The target was a ParB/Sulfiredoxin domain-containing protein from Bacillota.

Target sequence: MRVQQVDIEEIIFIKKDYRKSMYESIKRIGLSFPIKVVIEDGKYYCQDGHKRLSAIMDMKEEEIYFKRRKINIIVMNNGNSRSNDCWRSKNMH

Starting nanobody sequence (numbered sequentially along the chain): QLQLVESGGGLVQAGGSMRLSCAASRNITDLTSGWHRQAPGKQRELVAKILSSFTFYADSVKGRFTISRDNTKNTVYLQMNSLKVEDTAVYYCAAFEHYRNTYYWGQGTQVTVSS

Folding the sequences together gives this model.
Amino acid sequence: MRVQQVDIEEIIFIKKDYRKSMYESIKRIGLSFPIKVVIEDGKYYCQDGHKRLSAIMDMKEEEIYFKRRKINIIVMNNGNSRSNDCWRSKNMH
Amino acid sequence: QLQLVESGGGLVQAGGSMRLSCAASRNITDLTSGWHRQAPGKQRELVAKILSSFTFYADSVKGRFTISRDNTKNTVYLQMNSLKVEDTAVYYCAAFEHYRNTYYWGQGTQVTVSS
Repeated sequence: MRVQQVDIEEIIFIKKDYRKSMYESIKRIGLSFPIKVVIEDGKYYCQDGHKRLSAIMDMKEEEIYFKRRKINIIVMNNGNSRSNDCWRSKNMH
Repeated sequence: QLQLVESGGGLVQAGGSMRLSCAASRNITDLTSGWHRQAPGKQRELVAKILSSFTFYADSVKGRFTISRDNTKNTVYLQMNSLKVEDTAVYYCAAFEHYRNTYYWGQGTQVTVSS
């Protein structure tokens, strides 16, 4: 698995609700673990981390966002799963 | 498009209270909404916001300010109690639409707290 850093705007994910504790933790110390993605057509599709990305996007108007928008990702080896097709056909961010 | 119009600002004595309103041009139930402020010569800062399952407050206003929303009136409120001179600023209503990745801002309302 590969770890690399991308801007949150490059990641396609689904908006999900999250707890206040997650929002506050990410704001204070950032992500503890990388976001899992697959690559399709040169785009990153979130497989695990939708809630964490949703929380970071809700920081967009705050100064901390400039630090938090840089997302460490792990690219999964299986990039042609049904999850990729589902992201495209649903209410994607 | 979404238009936000703030009202309720003005002059108030320190220790006083004031309530700001932000009227939205359409339903904002699904949007993150909140209040920011900008004092002269300073950067705009978050005051309070309503996230999907909770509210968040800047440390400087915790316990004094309360954000709320009336979805039937498409209106966001900021109740400000125990006002201090340091609260003097232009207050802006904001809303974030996740599906469009778009922020909307009002034009602002002046709040002036005199000692």

Every structure and binding outcome described here came from computational prediction, and none was measured.

## Design 1: positions 56 and 101

The first design introduced p.Phe56Gly + p.Asn101Leu into the starting nanobody, the initial parent sequence. Binder Phe56, in CDR2, had rested against target Tyr23 and Lys27, while binder Asn101, in CDR3, had hydrogen-bonded to target Glu9 and Lys60 and touched His93.

The predicted direction for binding was downward. The variant could not be placed reliably on the target. Losing either the aromatic ring or the polar amide might have been responsible.

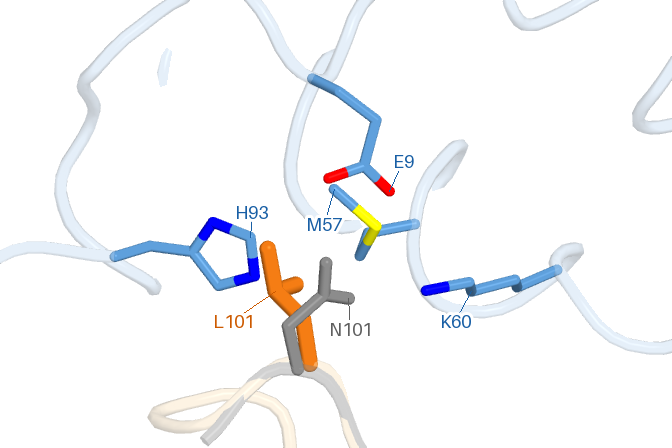
The p.Asn101Leu mutation overlaid on the parent pose, with the old side chain gray, the new one orange and target Glu9, Met57, Lys60 and His93 blue. Throughout, dashed lines are the polar contacts of just the one model drawn; a bond that most other predictions lack is treated as absent in the text.

## Design 2: position 99

The mutation p.Tyr99Thr shortened a CDR3 side chain that had touched target Asn91. When it was introduced into the parent sequence, predicted binding was essentially unchanged, and it was not kept.

Binder Thr99 found no steady partner, and the backbone hydrogen bond from binder His98 to target His93 disappeared. The tyrosine apparently contributed little in this setting.

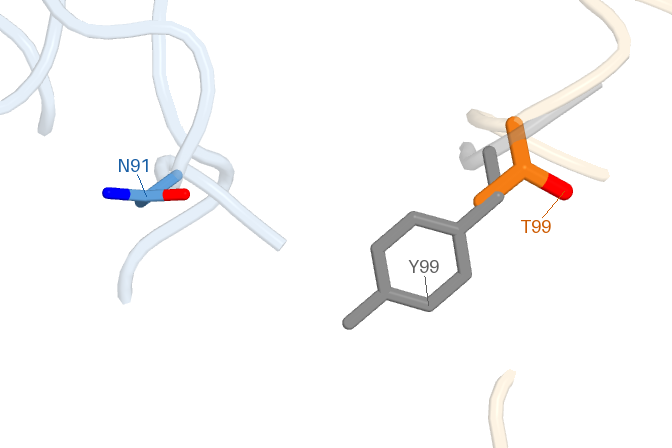
The p.Tyr99Thr mutation beside target Asn91.

## Design 3: positions 101 and 103

The pair p.Asn101Ser + p.Tyr103Asp altered CDR3. Binder Asn101 had hydrogen-bonded to target Glu9 and Lys60, and binder Tyr103 had lain against target Lys60 and Glu61, hydrogen-bonding to the latter. Given both mutations, expected binding was about the same, and the parent sequence stayed.

Binder Ser101 only grazed the target, but Asp103 formed a salt bridge with target Lys60. That charge pair may have offset the lost hydrogen bonds.

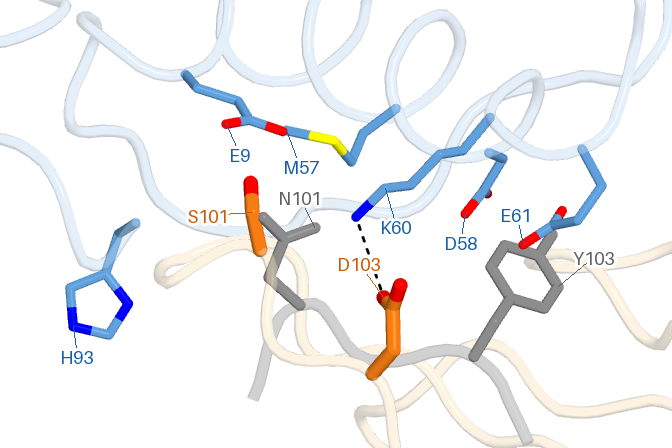
The p.Asn101Ser + p.Tyr103Asp mutations near target Glu9, Met57, Lys60 and Glu61.

## Design 4: position 103

With p.Tyr103Arg, a positive side chain replaced the binder ring beside target Lys60 and Glu61. Relative to the parent sequence, this design was predicted to bind worse.

No dependable pose emerged. Since aspartate had been tolerated here alongside binder Ser101, repulsion from target Lys60 was a plausible cause.

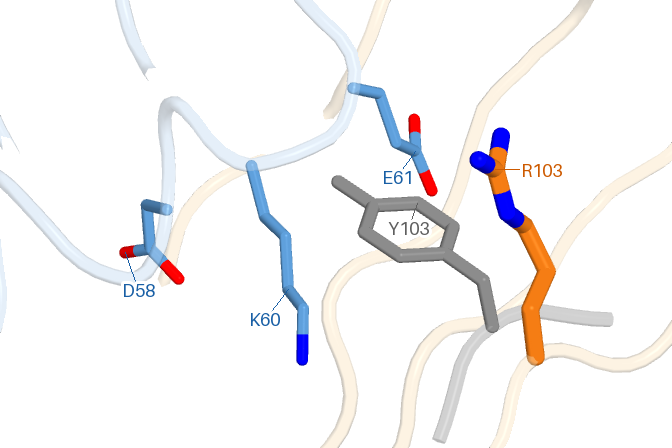
The p.Tyr103Arg mutation with target Asp58, Lys60 and Glu61.

## Design 5: position 54

The mutation p.Phe54Val removed a CDR2 ring that had nestled among target Tyr18, Arg19, Lys20 and Tyr23. With valine present, the binder's modelled hold loosened.

The new contacts were uncertain. A short, branched side chain probably could not cover the surface that phenylalanine had spanned where a target loop met a helix.

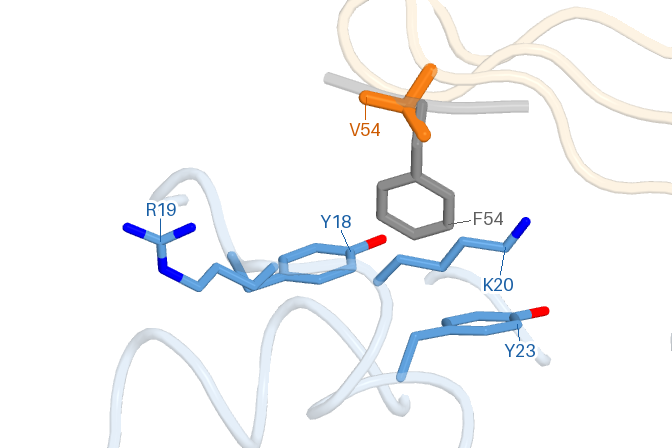
The p.Phe54Val mutation overlaid on the parent pose, with target Tyr18, Arg19, Lys20 and Tyr23.

## Design 6: position 49

Next came p.Lys49Leu in CDR2. Binder Lys49 had formed salt bridges with target Glu61 and Glu62, and hydrogen bonds with target Tyr23 and the Asp58 backbone. Predicted binding moved downward.

The complex could not be modelled with confidence. Leucine has neither a charge nor a side-chain hydrogen-bond donor, so it presumably left this acidic patch without a partner.

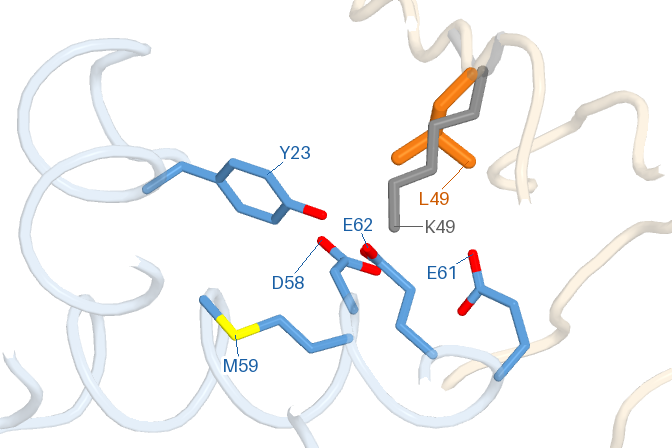
The p.Lys49Leu mutation overlaid on the parent pose, with target Tyr23, Asp58, Glu61 and Glu62.

## Design 7: position 51

The mutation p.Leu51Pro changed a CDR2 residue that had leaned on target Tyr23 and Asp58. When it was introduced, predicted binding improved greatly, and this design became the parent sequence.

Binder Pro51 still touched target Asp58, and neighboring Ser52 gained a hydrogen bond to the backbone of target Tyr18, although binder Thr55 and His98 lost backbone hydrogen bonds. Proline restricts backbone rotation and may have held CDR2 in a shape suited to the target.

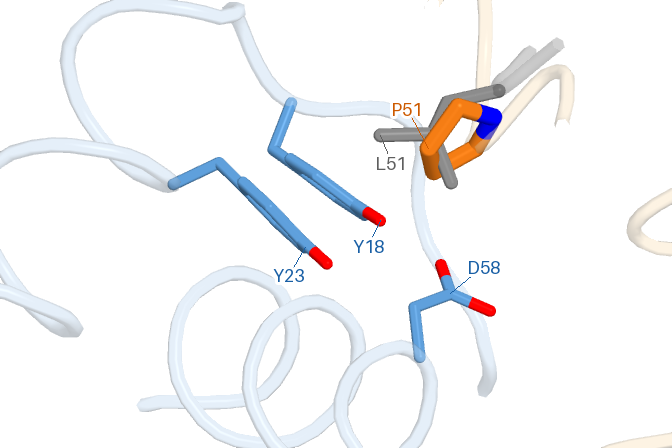
The p.Leu51Pro mutation among target Tyr18, Tyr23 and Asp58.

## Design 8: position 54

In p.Phe54Gln, a polar amide replaced the binder ring lying against target Tyr18, Arg19, Lys20 and Tyr23. Given this mutation, expected binding was greatly diminished.

No reliable placement was found. Glutamine reaches farther than valine, but it probably could not reproduce the broad, flat packing of phenylalanine either.

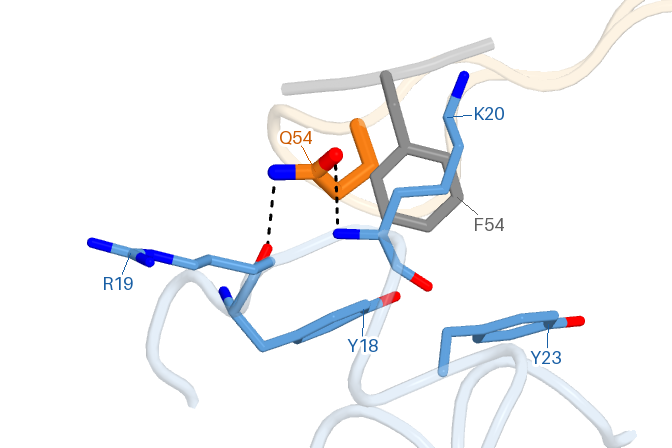
The p.Phe54Gln mutation with target Tyr18, Arg19, Lys20 and Tyr23.

## Design 9: position 54

The mutation p.Phe54Glu put an acid in place of the same ring, whose target partners included the basic Arg19 and Lys20. Relative to the parent sequence, it was predicted to bind far worse.

The pose was again unresolved. Nearby positive charges do not guarantee a salt bridge, and this site seemed to depend on aromatic packing.

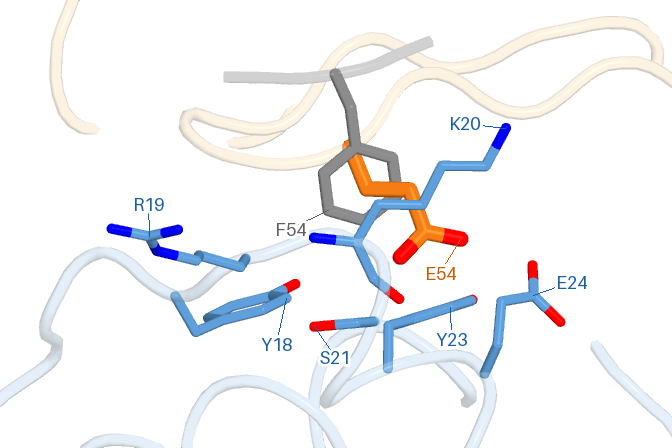
The p.Phe54Glu mutation overlaid on the parent pose, near target Tyr18, Arg19, Lys20, Tyr23 and Glu24.

## Design 10: position 98

The mutation p.His98Ala trimmed a CDR3 residue that had touched target Lys15 and Met57 and hydrogen-bonded to target Asp58 and the Ser54 backbone. With alanine present, the computed hold loosened sharply.

No trustworthy complex was obtained. In this parent sequence, with tyrosine at binder position 99, the histidine's interactions apparently went unreplaced.

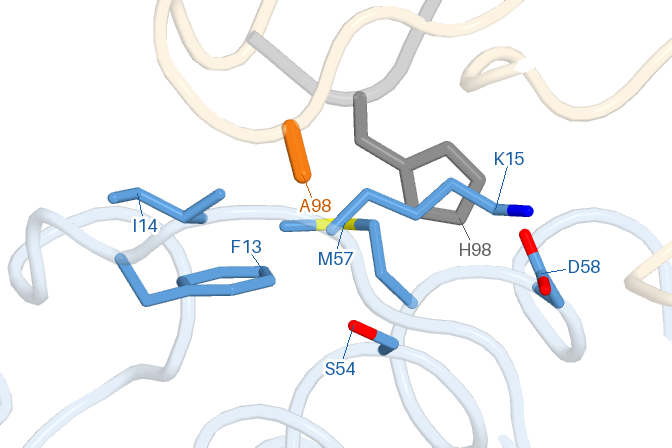
The p.His98Ala mutation near target Lys15, Ser54, Met57 and Asp58.

## Design 11: position 55

The mutation p.Thr55Ala altered a CDR2 residue that had only brushed target Lys20. The predicted direction for binding was downward.

Alanine brushed the same residue, so direct contacts did not explain the result. Among shifts elsewhere, binder Lys49 lost its salt bridge to target Glu62 and binder Phe54 lost contact with target Tyr23, suggesting that threonine had helped position the loop.

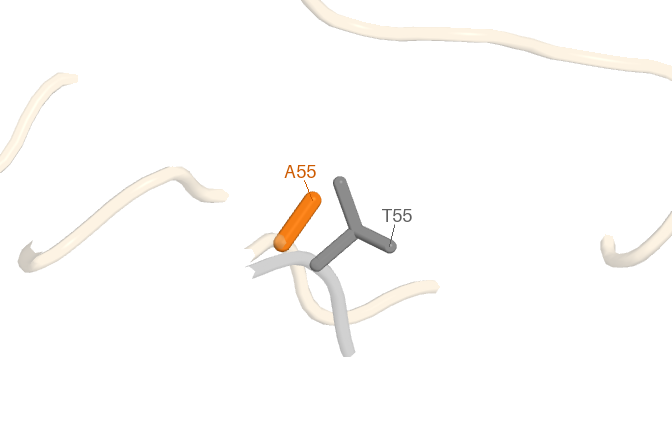
The p.Thr55Ala mutation, with no target residue near enough to be drawn.

## Design 12: position 99

With p.Tyr99Met, the binder gave up a ring that had touched target Asn91 and His93 and hydrogen-bonded to the Asn91 backbone. When the mutation was introduced, predicted binding improved, and Met99 joined Pro51 in the parent sequence.

The methionine settled against target Ile14, in a different part of the chain. Its flexible, nonpolar side chain probably suited that hydrophobic loop residue.

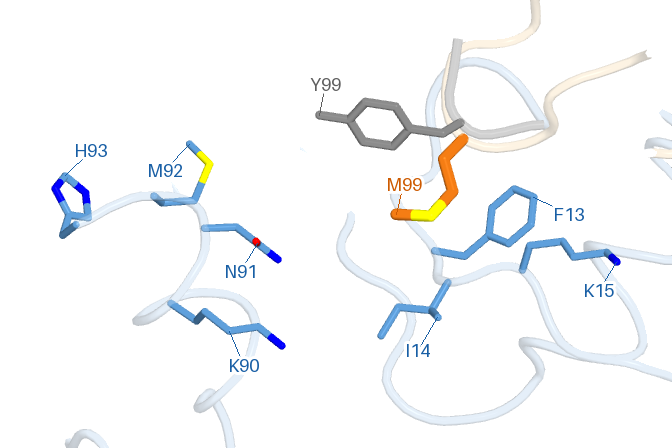
The p.Tyr99Met mutation with target Phe13, Ile14, Lys15, Asn91 and His93.

## Design 13: position 52

The mutation p.Ser52Trp enlarged a CDR2 residue that had hydrogen-bonded to target Asp17 and the Tyr18 backbone. Given tryptophan, expected binding was much diminished.

Binder Trp52 lay along target Lys15, Lys16 and Asp17 without either bond. Other binder residues gained hydrogen bonds to target Lys15, but binder Lys49 and Phe54 lost their contacts with target Glu62 and Tyr23, respectively. The bulky ring probably displaced a closely fitted loop.

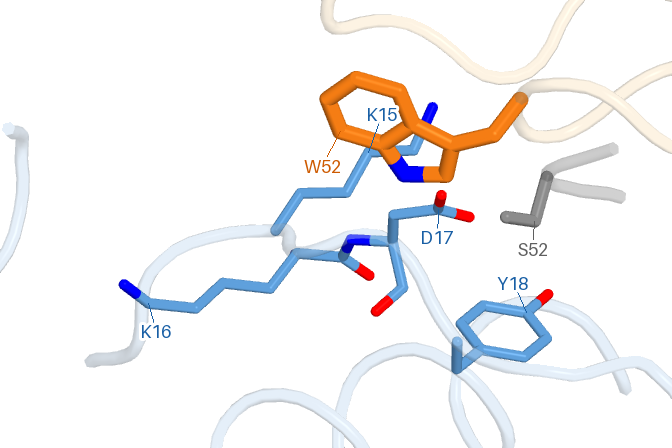
The p.Ser52Trp mutation beside target Lys15, Lys16, Asp17 and Tyr18.

## Design 14: positions 98 and 99

This design combined p.His98Ala + p.Met99Thr. Binder His98 had contacted target Lys15, Ser54 and Met57 and hydrogen-bonded to Asp58, while binder Met99 had touched target Ile14. Relative to the parent sequence, the pair was predicted to bind better, and both mutations were carried forward.

Binder Ala98 kept contact with target Met57, binder Thr99 lay along target Phe13, Ile14 and Lys15, and binder Thr32 gained a hydrogen bond to target Lys15. In earlier backgrounds, Ala98 alone had been strongly unfavorable and Thr99 alone neutral. Removing the histidine may have let threonine approach the target loop, but neither mutation could be credited separately.

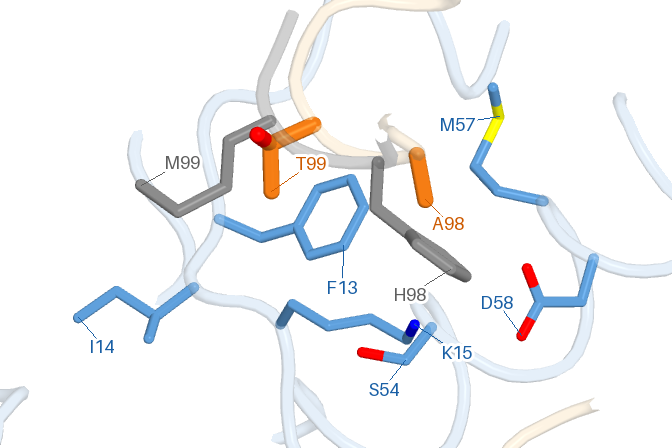
The p.His98Ala + p.Met99Thr mutations with target Phe13, Ile14, Lys15, Met57 and Asp58.

## Design 15: position 51

The mutation p.Pro51Leu restored the starting residue where the binder's proline had come to touch target Tyr18, Tyr23 and Asp58. With leucine present, the modelled hold loosened greatly.

Leucine still reached target Tyr23 and Asp58 but missed Tyr18. Together with design 7, this showed a preference for proline in two backgrounds, plausibly through its control of loop shape.

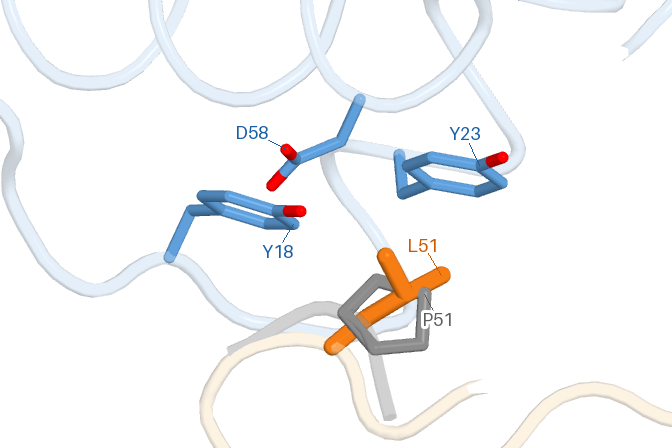
The p.Pro51Leu mutation among target Tyr18, Tyr23 and Asp58.

## Design 16: positions 52 and 101

The pair p.Ser52Lys + p.Asn101Asp added two charges. Binder Ser52 had hydrogen-bonded to target Asp17 and Tyr18, and binder Asn101 to target Glu9 and Lys60. Predicted binding moved steeply downward.

The binder's position could not be established. Lysine may have been too long for the serine's site, or aspartate may have repelled target Glu9; the effects could not be separated.

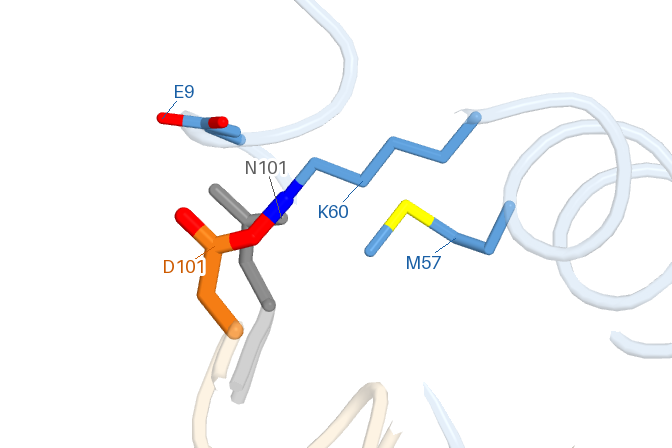
The p.Asn101Asp mutation with target Glu9, Met57 and Lys60.

## Design 17: position 56

The mutation p.Phe56Gln replaced a CDR2 ring that by then rested on target Glu62. When it was introduced, predicted binding was essentially unchanged, and the parent sequence was retained.

Binder Gln56 hydrogen-bonded to target Tyr23 and Glu24, while binder Pro51 lost contact with target Asp58. The polar gains apparently balanced the lost packing, unlike the same substitution at binder position 54.

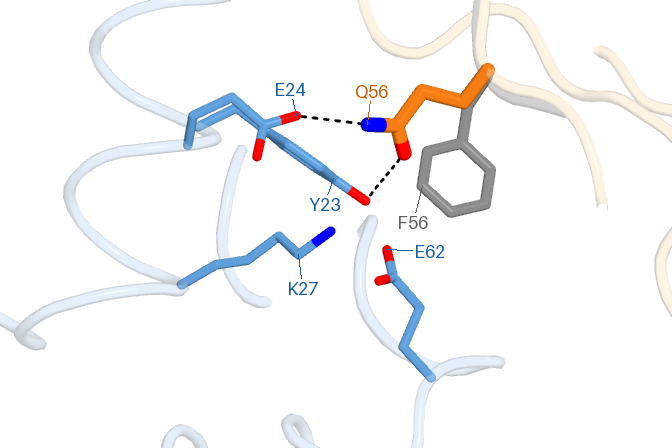
The p.Phe56Gln mutation near target Tyr23, Glu24, Lys27 and Glu62.

## Design 18: positions 52 and 99

The pair p.Ser52Leu + p.Thr99Val removed two hydroxyl groups. Binder Ser52 had hydrogen-bonded to target Asp17 and Tyr18, and binder Thr99 had lain along target Phe13, Ile14 and Lys15. Given both mutations, expected binding was greatly diminished.

Valine kept the threonine's partners, whereas leucine touched target Lys15 and Asp17 without the serine's hydrogen bonds. Position 52 was thus the likelier cause, in line with design 13, although this design did not isolate it.

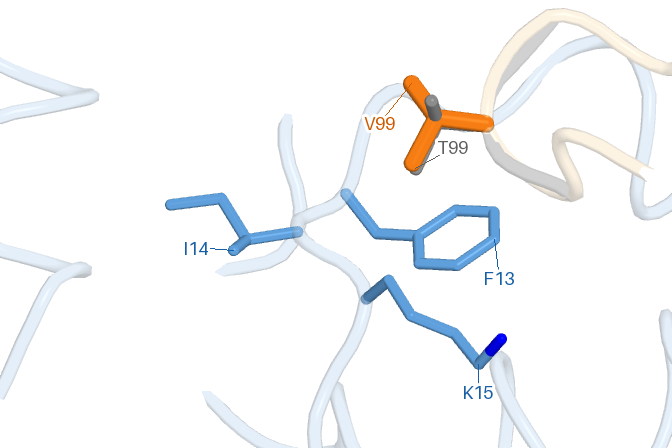
The p.Thr99Val mutation beside target Phe13, Ile14 and Lys15.

## What the predictions favored

Design 14 ranked best overall. It differed from the start by p.Leu51Pro + p.His98Ala + p.Tyr99Thr and was predicted to bind far better.

Final sequence: QLQLVESGGGLVQAGGSMRLSCAASRNITDLTSGWHRQAPGKQRELVAKIPSSFTFYADSVKGRFTISRDNTKNTVYLQMNSLKVEDTAVYYCAAFEATRNTYYWGQGTQVTVSS

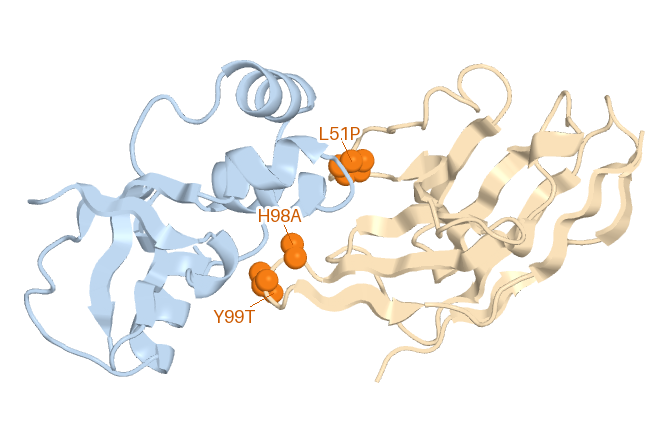
The whole final complex, with the target pale blue, the binder pale orange and the side chains changed from the start as orange spheres.

In the binder's CDR2, the predictions favored a positive Lys49 facing target Glu61 and Glu62, a rigid Pro51, a small, hydrogen-bonding Ser52 at target Asp17 and Tyr18, and an aromatic Phe54 against target Tyr18, Arg19, Lys20 and Tyr23. Threonine was preferred to alanine at binder position 55, while position 56 accepted phenylalanine or glutamine.

In CDR3, they favored the compact pair Ala98 and Thr99 against target Met57 and the loop from Phe13 to Lys15. Binder Asn101 and Tyr103 supplied hydrogen bonds to target Glu9, Lys60 and Glu61, although serine and aspartate together served about as well. Binder Thr32, His36, Leu46 and Phe96 also met the target but were never varied.

The binder changes to avoid, according to the predictions, were removing the charge at 49, returning to leucine at 51, adding bulk at 52, giving up the ring at 54, placing arginine at 103, and trimming 98 to alanine while tyrosine remained at 99.